# Tuning a nanobody against a DUF6916 protein

The target is a DUF6916 domain-containing protein from an Acidobacteriota bacterium: MLDQLTIETFEPLVGTTFWLHTQDETGRRKIQLRLERAAKVMESEAAHLPRNPFSLYFLGPGSIYLEQKIYHLTQEDAFPEGLDIFLVPISKEANGYQYEAVFV

The starting nanobody, numbered sequentially along its chain, is: QVQLVETGGGLVQPGGSLKLSCAASGSISGIIRMGWYRQAPGKQRELVATMRGDIPFFSEDSVKGRFTISRDNAKNTVYLQMNSLKPEDTAVYYCNAIIFDGPLTDYWGQGTQVTVSS

In silico complex, binder last:
């Protein structure tokens, strides 16, 4: 499923909200992530990877640190049923935490 | 079966330096990312620095100015050079690798203690 997606699927979604779905002791929770950027991955080390790998960059709230793992994300228009995306925290910015999802 | 072997931790005075090394071995089809996390007592594990290919990412500007991440692809090894160490850098440092073998799978080392104390 994820291996069939391309960067062109996500480019029109840059600037939109994705919702990360998780659960705590009080029930289900949604965390707002903004898709900031989609970019091609040009890596010599990725020579054996599927053609045309790309990355998505998300900005999440500074009050919540999301550890590296697979999360269920929805986007109201394109992915209302959601995608299971492996997110990696890559920096802490003044306006929140930045995450990368690599699609290979 | 991928194994991560960490070396280079220890006790150092403030202002000192350490170099951490992490080698990946086993059935490795494709390394997407290798890097370092740390966990201080009473805190959650957090990113320090990671490399996707030749591109480094650092958690904060203060780490970027003091720490350098590098790799040796022939050895499937990532290094973290830590300079100008401060007591707040005291933590267990964990190596992490994300490897493509069909799905993306992450692997963690056992950790190496870094203690910065006068």
């Amino acid at each position: 499923m994820l291996d069939q997606l391309t960067i062109e699927t996500f480019e029109p979604l840059v600037g939109t909200t994705f919702w990360l779905h998780t659960q705590d002791e009080t029930g289900r929770r949604k965390i707002q992530l903004r898709l900031e950027r989609a970019a091609k991955v040009m890596e010599s080390e990725a020579a054996h990877l599927p053609r045309n790998p790309f990355s998505l960059y998300f900005l999440g709230p500074g009050s919540i640190y999301l550890e590296q793992k697979i999360y269920h994300l929805t986007q109201e228009d394109a992915f209302p049923e959601g995608l299971d995306i492996f997110l990696v925290p890559i920096s802490k910015e003044a306006n929140g935490y930045q995450y990368e999802a690599v699609f290979v | 079966q991928v194994q991560l072997v960490e070396t280079g931790g220890g006790l150092v005075q403030p202002g000192g330096s350490l170099k951490l090394s992490c080698a990946a071995s086993g059935s490795i089809s494709g390394i997407i990312r290798m890097g370092w996390y740390r966990q201080a007592p009473g805190k959650q594990r957090e990113l320090v620095a990671t490399m996707r290919g030749d591109i480094p990412f650092f958690s904060e500007d203060s780490v970027k100015g003091r720490f350098t991440i590098s790799r040796d692809n022939a050895k499937n090894t990532v290094y973290l050079q830590m300079n100008s160490l401060k007591p707040e850098d005291t933590a267990v440092y964990y190596c992490n690798a994300i490897i493509f073998d069909g799905p993306l799978t992450d692997y963690w080392g056992q950790g190496t203690q870094v203690t910065v104390s006068s």

All structures and binding effects here are predicted by computation, not measured.

## CDR1, CDR2 and the target's strands

Q: Is R33H/R52Y predicted to help or hurt binding?

A: It hurts badly. The binder's R33 (CDR1) and R52 (CDR2) both form salt bridges with the target's E100. R33 also rests against target V88, while R52 contacts target V41 and hydrogen-bonds to target Y57. The variant has no reliable docking position. Tyrosine is neutral and histidine mostly so, which may leave the target's acid without a partner.

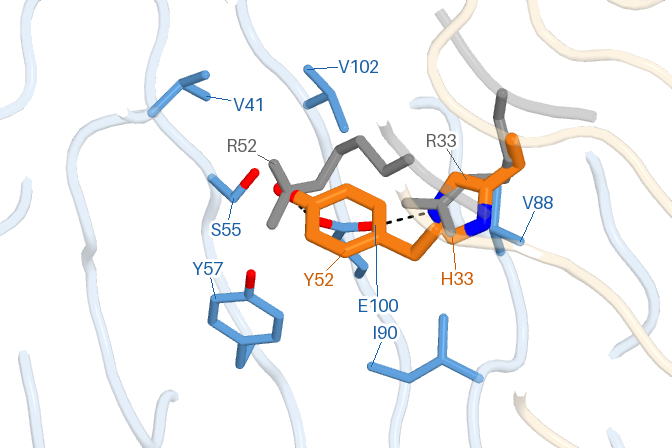
R33H/R52Y near target V88, E100 and Y57, with old side chains in gray, new ones in orange and target residues in blue. Only one of the repeated predictions is pictured each time, with dashes for its possible hydrogen bonds; the text goes by what most predictions agree on, which may be fewer bonds.

Q: Might the R33W/I98Y variant be expected to bind more poorly?

A: Yes, much poorer binding is expected. The binder's I98, in CDR3, lies against target Q68 and F86, and R33 reaches target V88 and E100. With large aromatics at both positions, the placement becomes uncertain. Crowding is plausible, though either swap could be responsible.

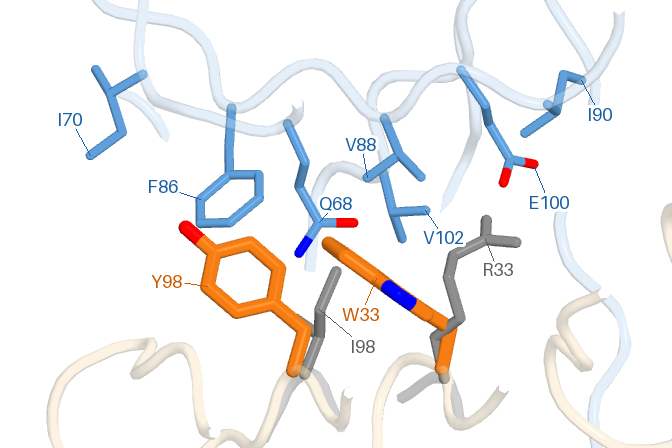
R33W/I98Y laid onto the earlier design's pose, near target Q68, F86, V88 and E100.

Q: Is predicted binding gained or reduced with G53H/S59G?

A: Reduced. In CDR2, the binder's G53 only grazes target E45, while S59 makes a backbone-to-backbone hydrogen bond with target K92. No clear binding geometry emerges after the swaps. Glycine could in principle keep that bond, so moving a flexible residue from one spot to another may instead disturb the shape of CDR2.

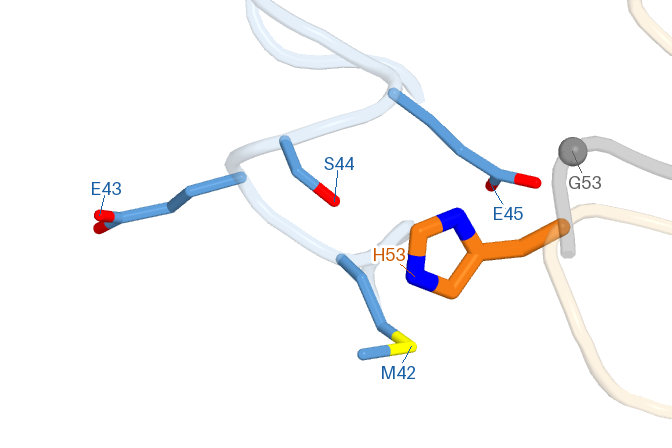
G53H beside target M42, E43, S44 and E45.

Q: Where does R33Y/F58I land in predicted binding, relative to the starting design?

A: Above it, and it becomes the baseline. The binder's Y33 trades the salt bridge with target E100 for a hydrogen bond, keeps target V88 and adds V102. Tyrosine seems suited to this spot, offering a ring to the valines and a hydroxyl to the acid. Binder position 58, in CDR2, only brushes target I90 and S91 before and after, but its swap may still contribute. Nearby, binder I32 shifts from target L49 and V102 to M42.

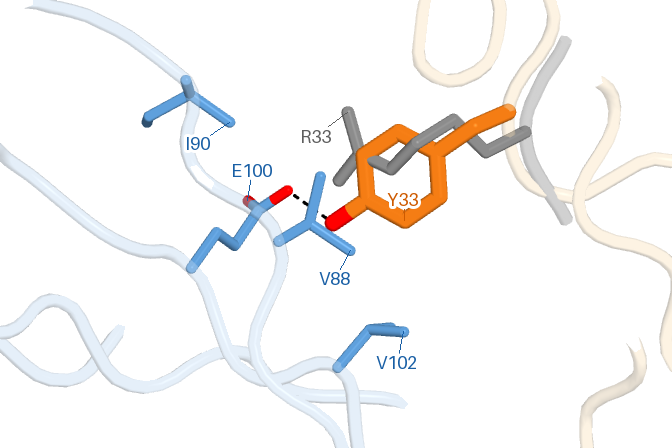
R33Y among target V88, I90, E100 and V102.

## The hydrophobic surface around target F86 and I90

Q: Should F57M/L104S help or hurt binding?

A: It should hurt considerably. The binder's F57 (CDR2) covers target I90, and its L104 (CDR3) covers target F86. The variant cannot be placed with confidence. A flexible methionine and a small polar serine probably shield these greasy residues less well.

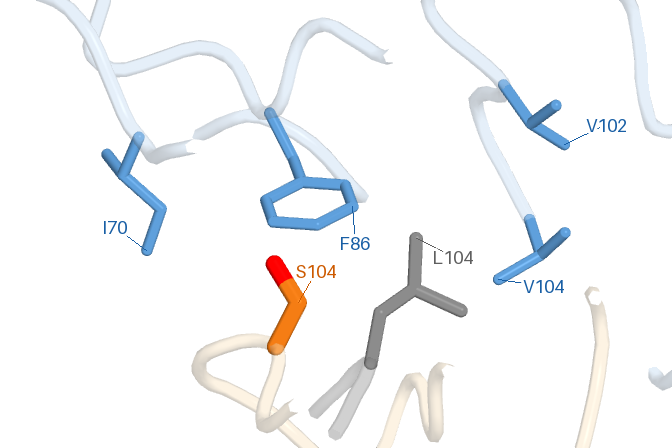
L104S near target I70, F86, V102 and V104.

Q: Might we expect weaker binding from I58E/L104N?

A: Yes, far weaker. The binder's N104 still meets target F86, but offers the ring a polar amide in place of a hydrocarbon, which is likely a poorer match. Binder E58 remains at the fringe of target I90. Binder R52 gains a salt bridge with target E45 but leaves V41, and binder I32 leaves target M42.

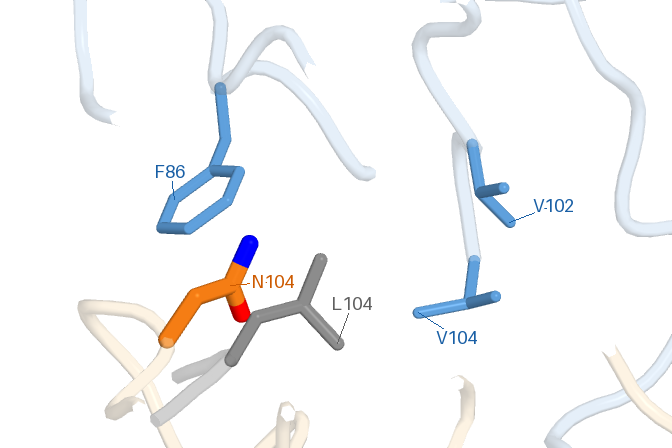
L104N near target F86, V102 and V104.

Q: Does modelled binding rise or fall with I58F/I98L?

A: It falls sharply, and no dependable pose remains. Binder position 58 returns to its original phenylalanine, which had little contact with the target. At binder position 98, leucine branches farther from the backbone than isoleucine and may fit differently against target Q68 and F86. The contacts alone don't explain so large a drop.

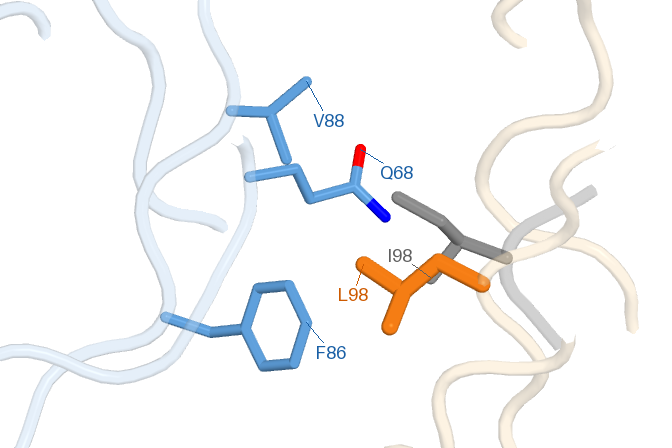
I98L near target Q68, F86 and V88.

## Target E100 and the nearby loops

Q: How should R52I/F100W compare with the baseline for binding?

A: Far below it. The binder's R52 supplies a salt bridge to target E100 and a hydrogen bond to target Y57, and isoleucine can make neither. The binder's F100, in CDR3, nestles against target L49, P50 and V104, where tryptophan may be too bulky. The modelled complex is too uncertain to show new contacts.

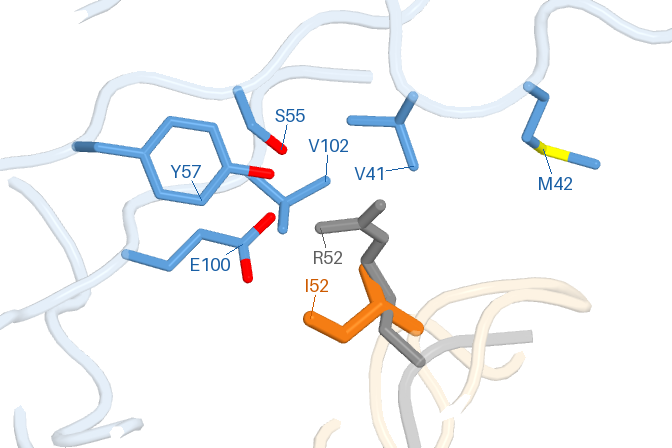
R52I near target V41, M42, Y57 and E100.

Q: Does R52S/I58V help or hurt predicted binding?

A: It hurts a great deal, leaving the docking unresolved. Serine at binder position 52 is uncharged and probably too short to reach target E100 or cover V41 and M42. Valine only trims the peripheral binder position 58. Every variant so far that replaces R52 has fared badly, which suggests the arginine matters, although it never changes alone.

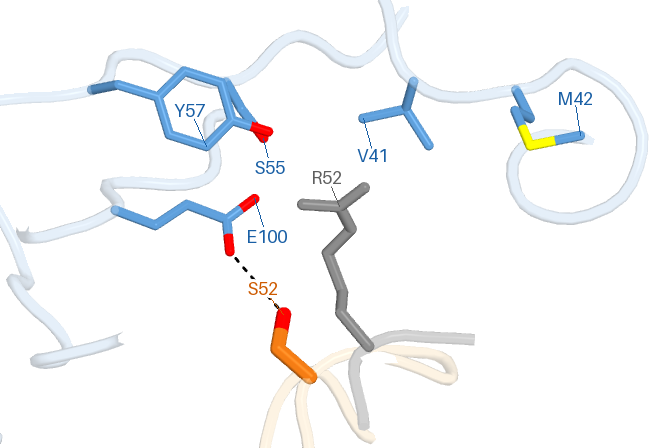
R52S near target V41, M42, Y57 and E100.

Q: Would Y33R/I98L be expected to bind more poorly?

A: Yes, by a wide margin. The binder gives up the tyrosine that lies on target V88 and V102, and again presents leucine where isoleucine met target Q68 and F86. No convincing pose results. Since R33 docked well enough in the starting design, and I98L appeared in another steep decline, suspicion falls on the leucine.

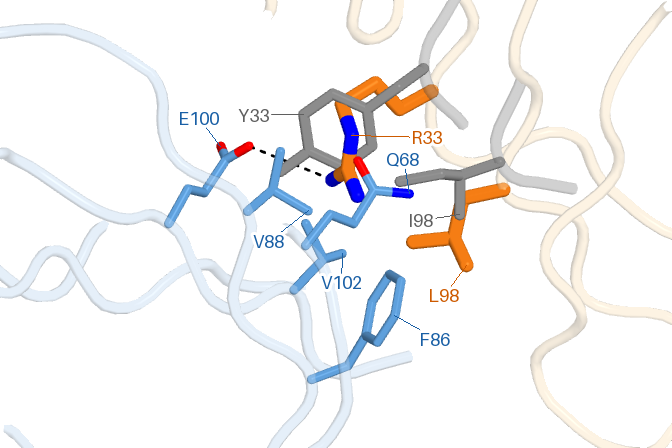
Y33R/I98L near target Q68, F86, V88, E100 and V102.

Q: Is binding predicted to be gained or reduced with I32M/F100R/D106E?

A: Greatly reduced. The binder's R100 keeps target V104 but loses L49 and P50, a nonpolar patch that probably prefers a ring to a charge. In CDR1, binder M32 contacts target V102 instead of M42. In CDR3, binder E106 preserves the hydrogen bond to target Q68. The binder's framework residues E46 and L47 also lose interactions with target Y65, so the changes spread beyond the swapped sites.

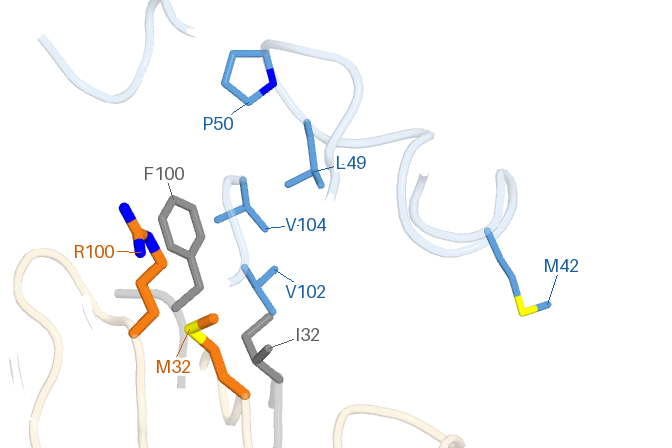
I32M/F100R near target M42, L49, P50, V102 and V104.

## Target Q68 and the strand edge at K92

Q: Where do the predictions put S59F/N96R/I98T relative to the baseline?

A: Above it, making this the new baseline. The binder's F59 keeps the backbone bond with target K92 and spreads across target Y65, P89, I90, S91 and Y97. In CDR3, binder R96 leans on target Q68 without the hydrogen bond that N96 made, and framework Y37 loses its bond to Q68 too.

Binder T98, however, gains a hydrogen bond to Q68 while still contacting target F86. Threonine branches like isoleucine but carries a hydroxyl, which may suit a site between an amide and a ring. The three swaps share the credit.

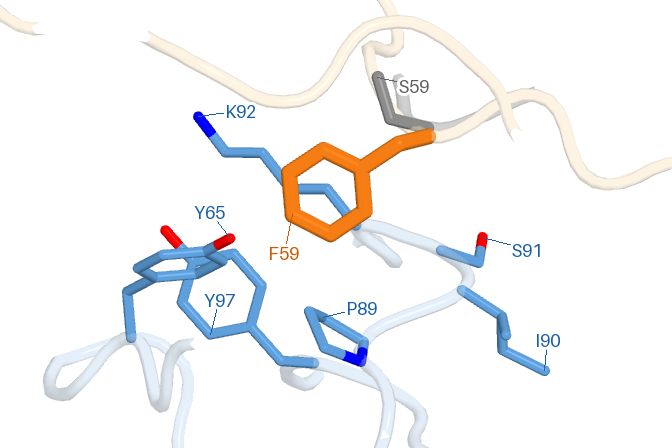
S59F beside target Y65, P89, I90, S91, K92 and Y97.

Q: Is F59S/R96T expected to help or hurt binding?

A: It helps, and the baseline moves to this variant. Binder position 59 loses its broad aromatic contact but keeps the backbone bond with target K92, so the ring appears dispensable. Binder T96 hydrogen-bonds to target Q68, and binder Y37 now bonds to both the side chain and backbone of Q68 while contacting target E67. A compact threonine may leave room for this network where arginine did not.

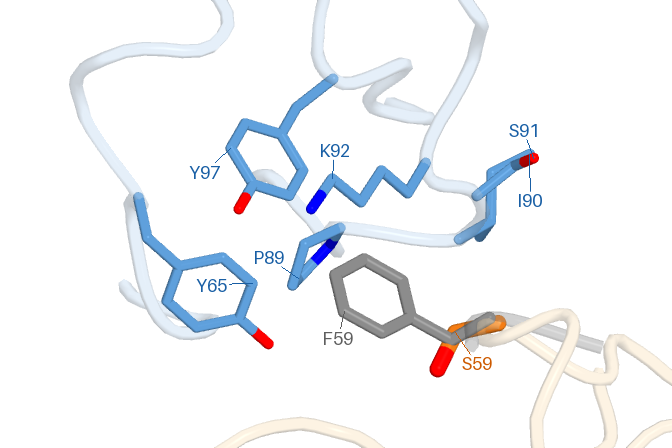
F59S beside target Y65, P89, I90, S91, K92 and Y97.

Q: Might I58S/S59N be expected to weaken binding?

A: Yes, severely. The binder's N59 loses the backbone bond and only skims target K92, while S58 stays marginal to target I90 and S91. Farther away, binder Y33 loses target F86, I32 loses target V104, and framework W108 loses target E67. Both serine and phenylalanine supported the K92 bond, so the trouble may be backbone alignment rather than size, and either swap could cause it.

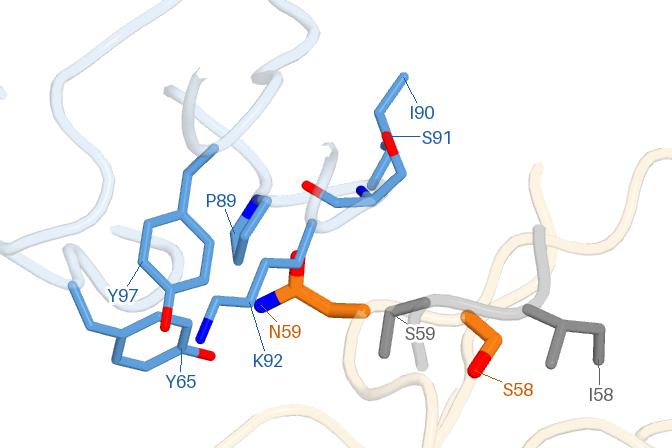
I58S/S59N near target I90, S91 and K92.

## Around target F86 and V88

Q: Is computed binding gained or reduced with I28V/Y33R/T98I?

A: Reduced. Binder position 28, in CDR1, has no lasting target contact either way. Binder R33 restores the salt bridge with target E100 and keeps V88, but gives up F86 and V102. Binder I98 still contacts target Q68 and F86, without threonine's hydrogen bond. The recovered charge pair apparently does not make up for these losses.

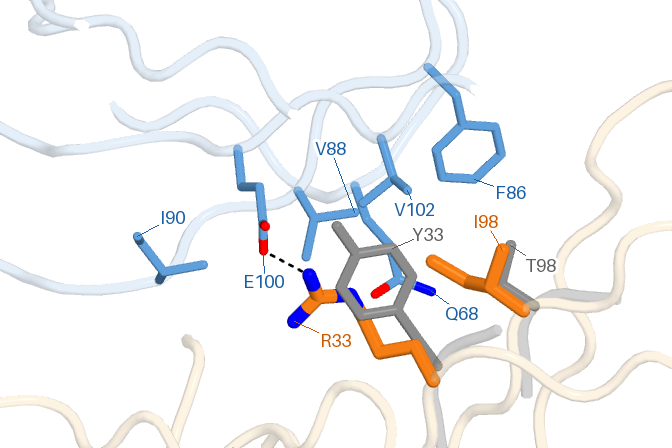
Y33R/T98I near target Q68, F86, V88, E100 and V102.

Q: Where should S59D/D106R land against the baseline in binding?

A: Far below it, with no trustworthy pose. The binder's S59 pairs with the backbone of target K92, and its D106 sits against target F86. Aspartate might misalign the first contact despite the nearby lysine, while arginine brings extra length and the opposite charge to the second. Their effects cannot be separated.

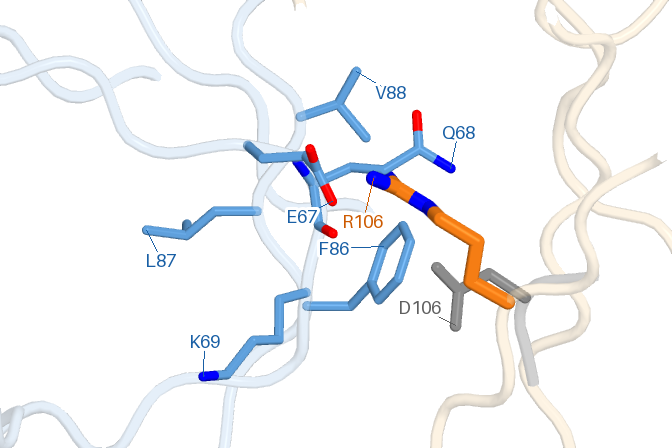
D106R laid onto the earlier design's pose, near target E67, Q68, K69 and F86.

## The whole interface

The best design overall comes from the F59S/R96T variant and differs from the start by R33Y/F58I/N96T/I98T. It is predicted to bind far better than the starting nanobody, with a confidently modelled interface.

Its sequence is: QVQLVETGGGLVQPGGSLKLSCAASGSISGIIYMGWYRQAPGKQRELVATMRGDIPFISEDSVKGRFTISRDNAKNTVYLQMNSLKPEDTAVYYCTATIFDGPLTDYWGQGTQVTVSS

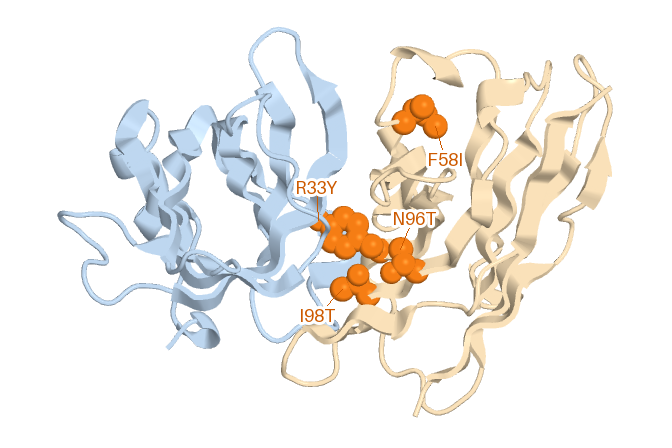
The final complex, with the target in pale blue, the binder in pale orange and side chains that differ from the start as orange spheres.

The predictions favor a binder that covers the target's hydrophobic surface while pairing with the polar groups beside it. Around target E100, that means arginine at binder position 52 for the salt bridge, and tyrosine at 33 to hydrogen-bond while lying on target F86, V88 and V102. Around target Q68, it means small hydrogen-bonding side chains, with threonines at binder positions 96 and 98 joining framework Y37.

They also favor keeping nonpolar partners in place: binder F57 on target I90, F100 on target P50 and V104, L104 on target F86, and I32 on target M42 and V104. Binder position 59 should preserve the backbone bond to target K92, for which serine suffices. Binder I58 is worth retaining, though its slight contact doesn't explain why.

The changes to avoid, all seen only in combination with others, are replacing binder R52, putting leucine or tyrosine at 98, placing polar or charged residues at 100 or 104, reversing the charge at 106, and using glycine, asparagine or aspartate at 59.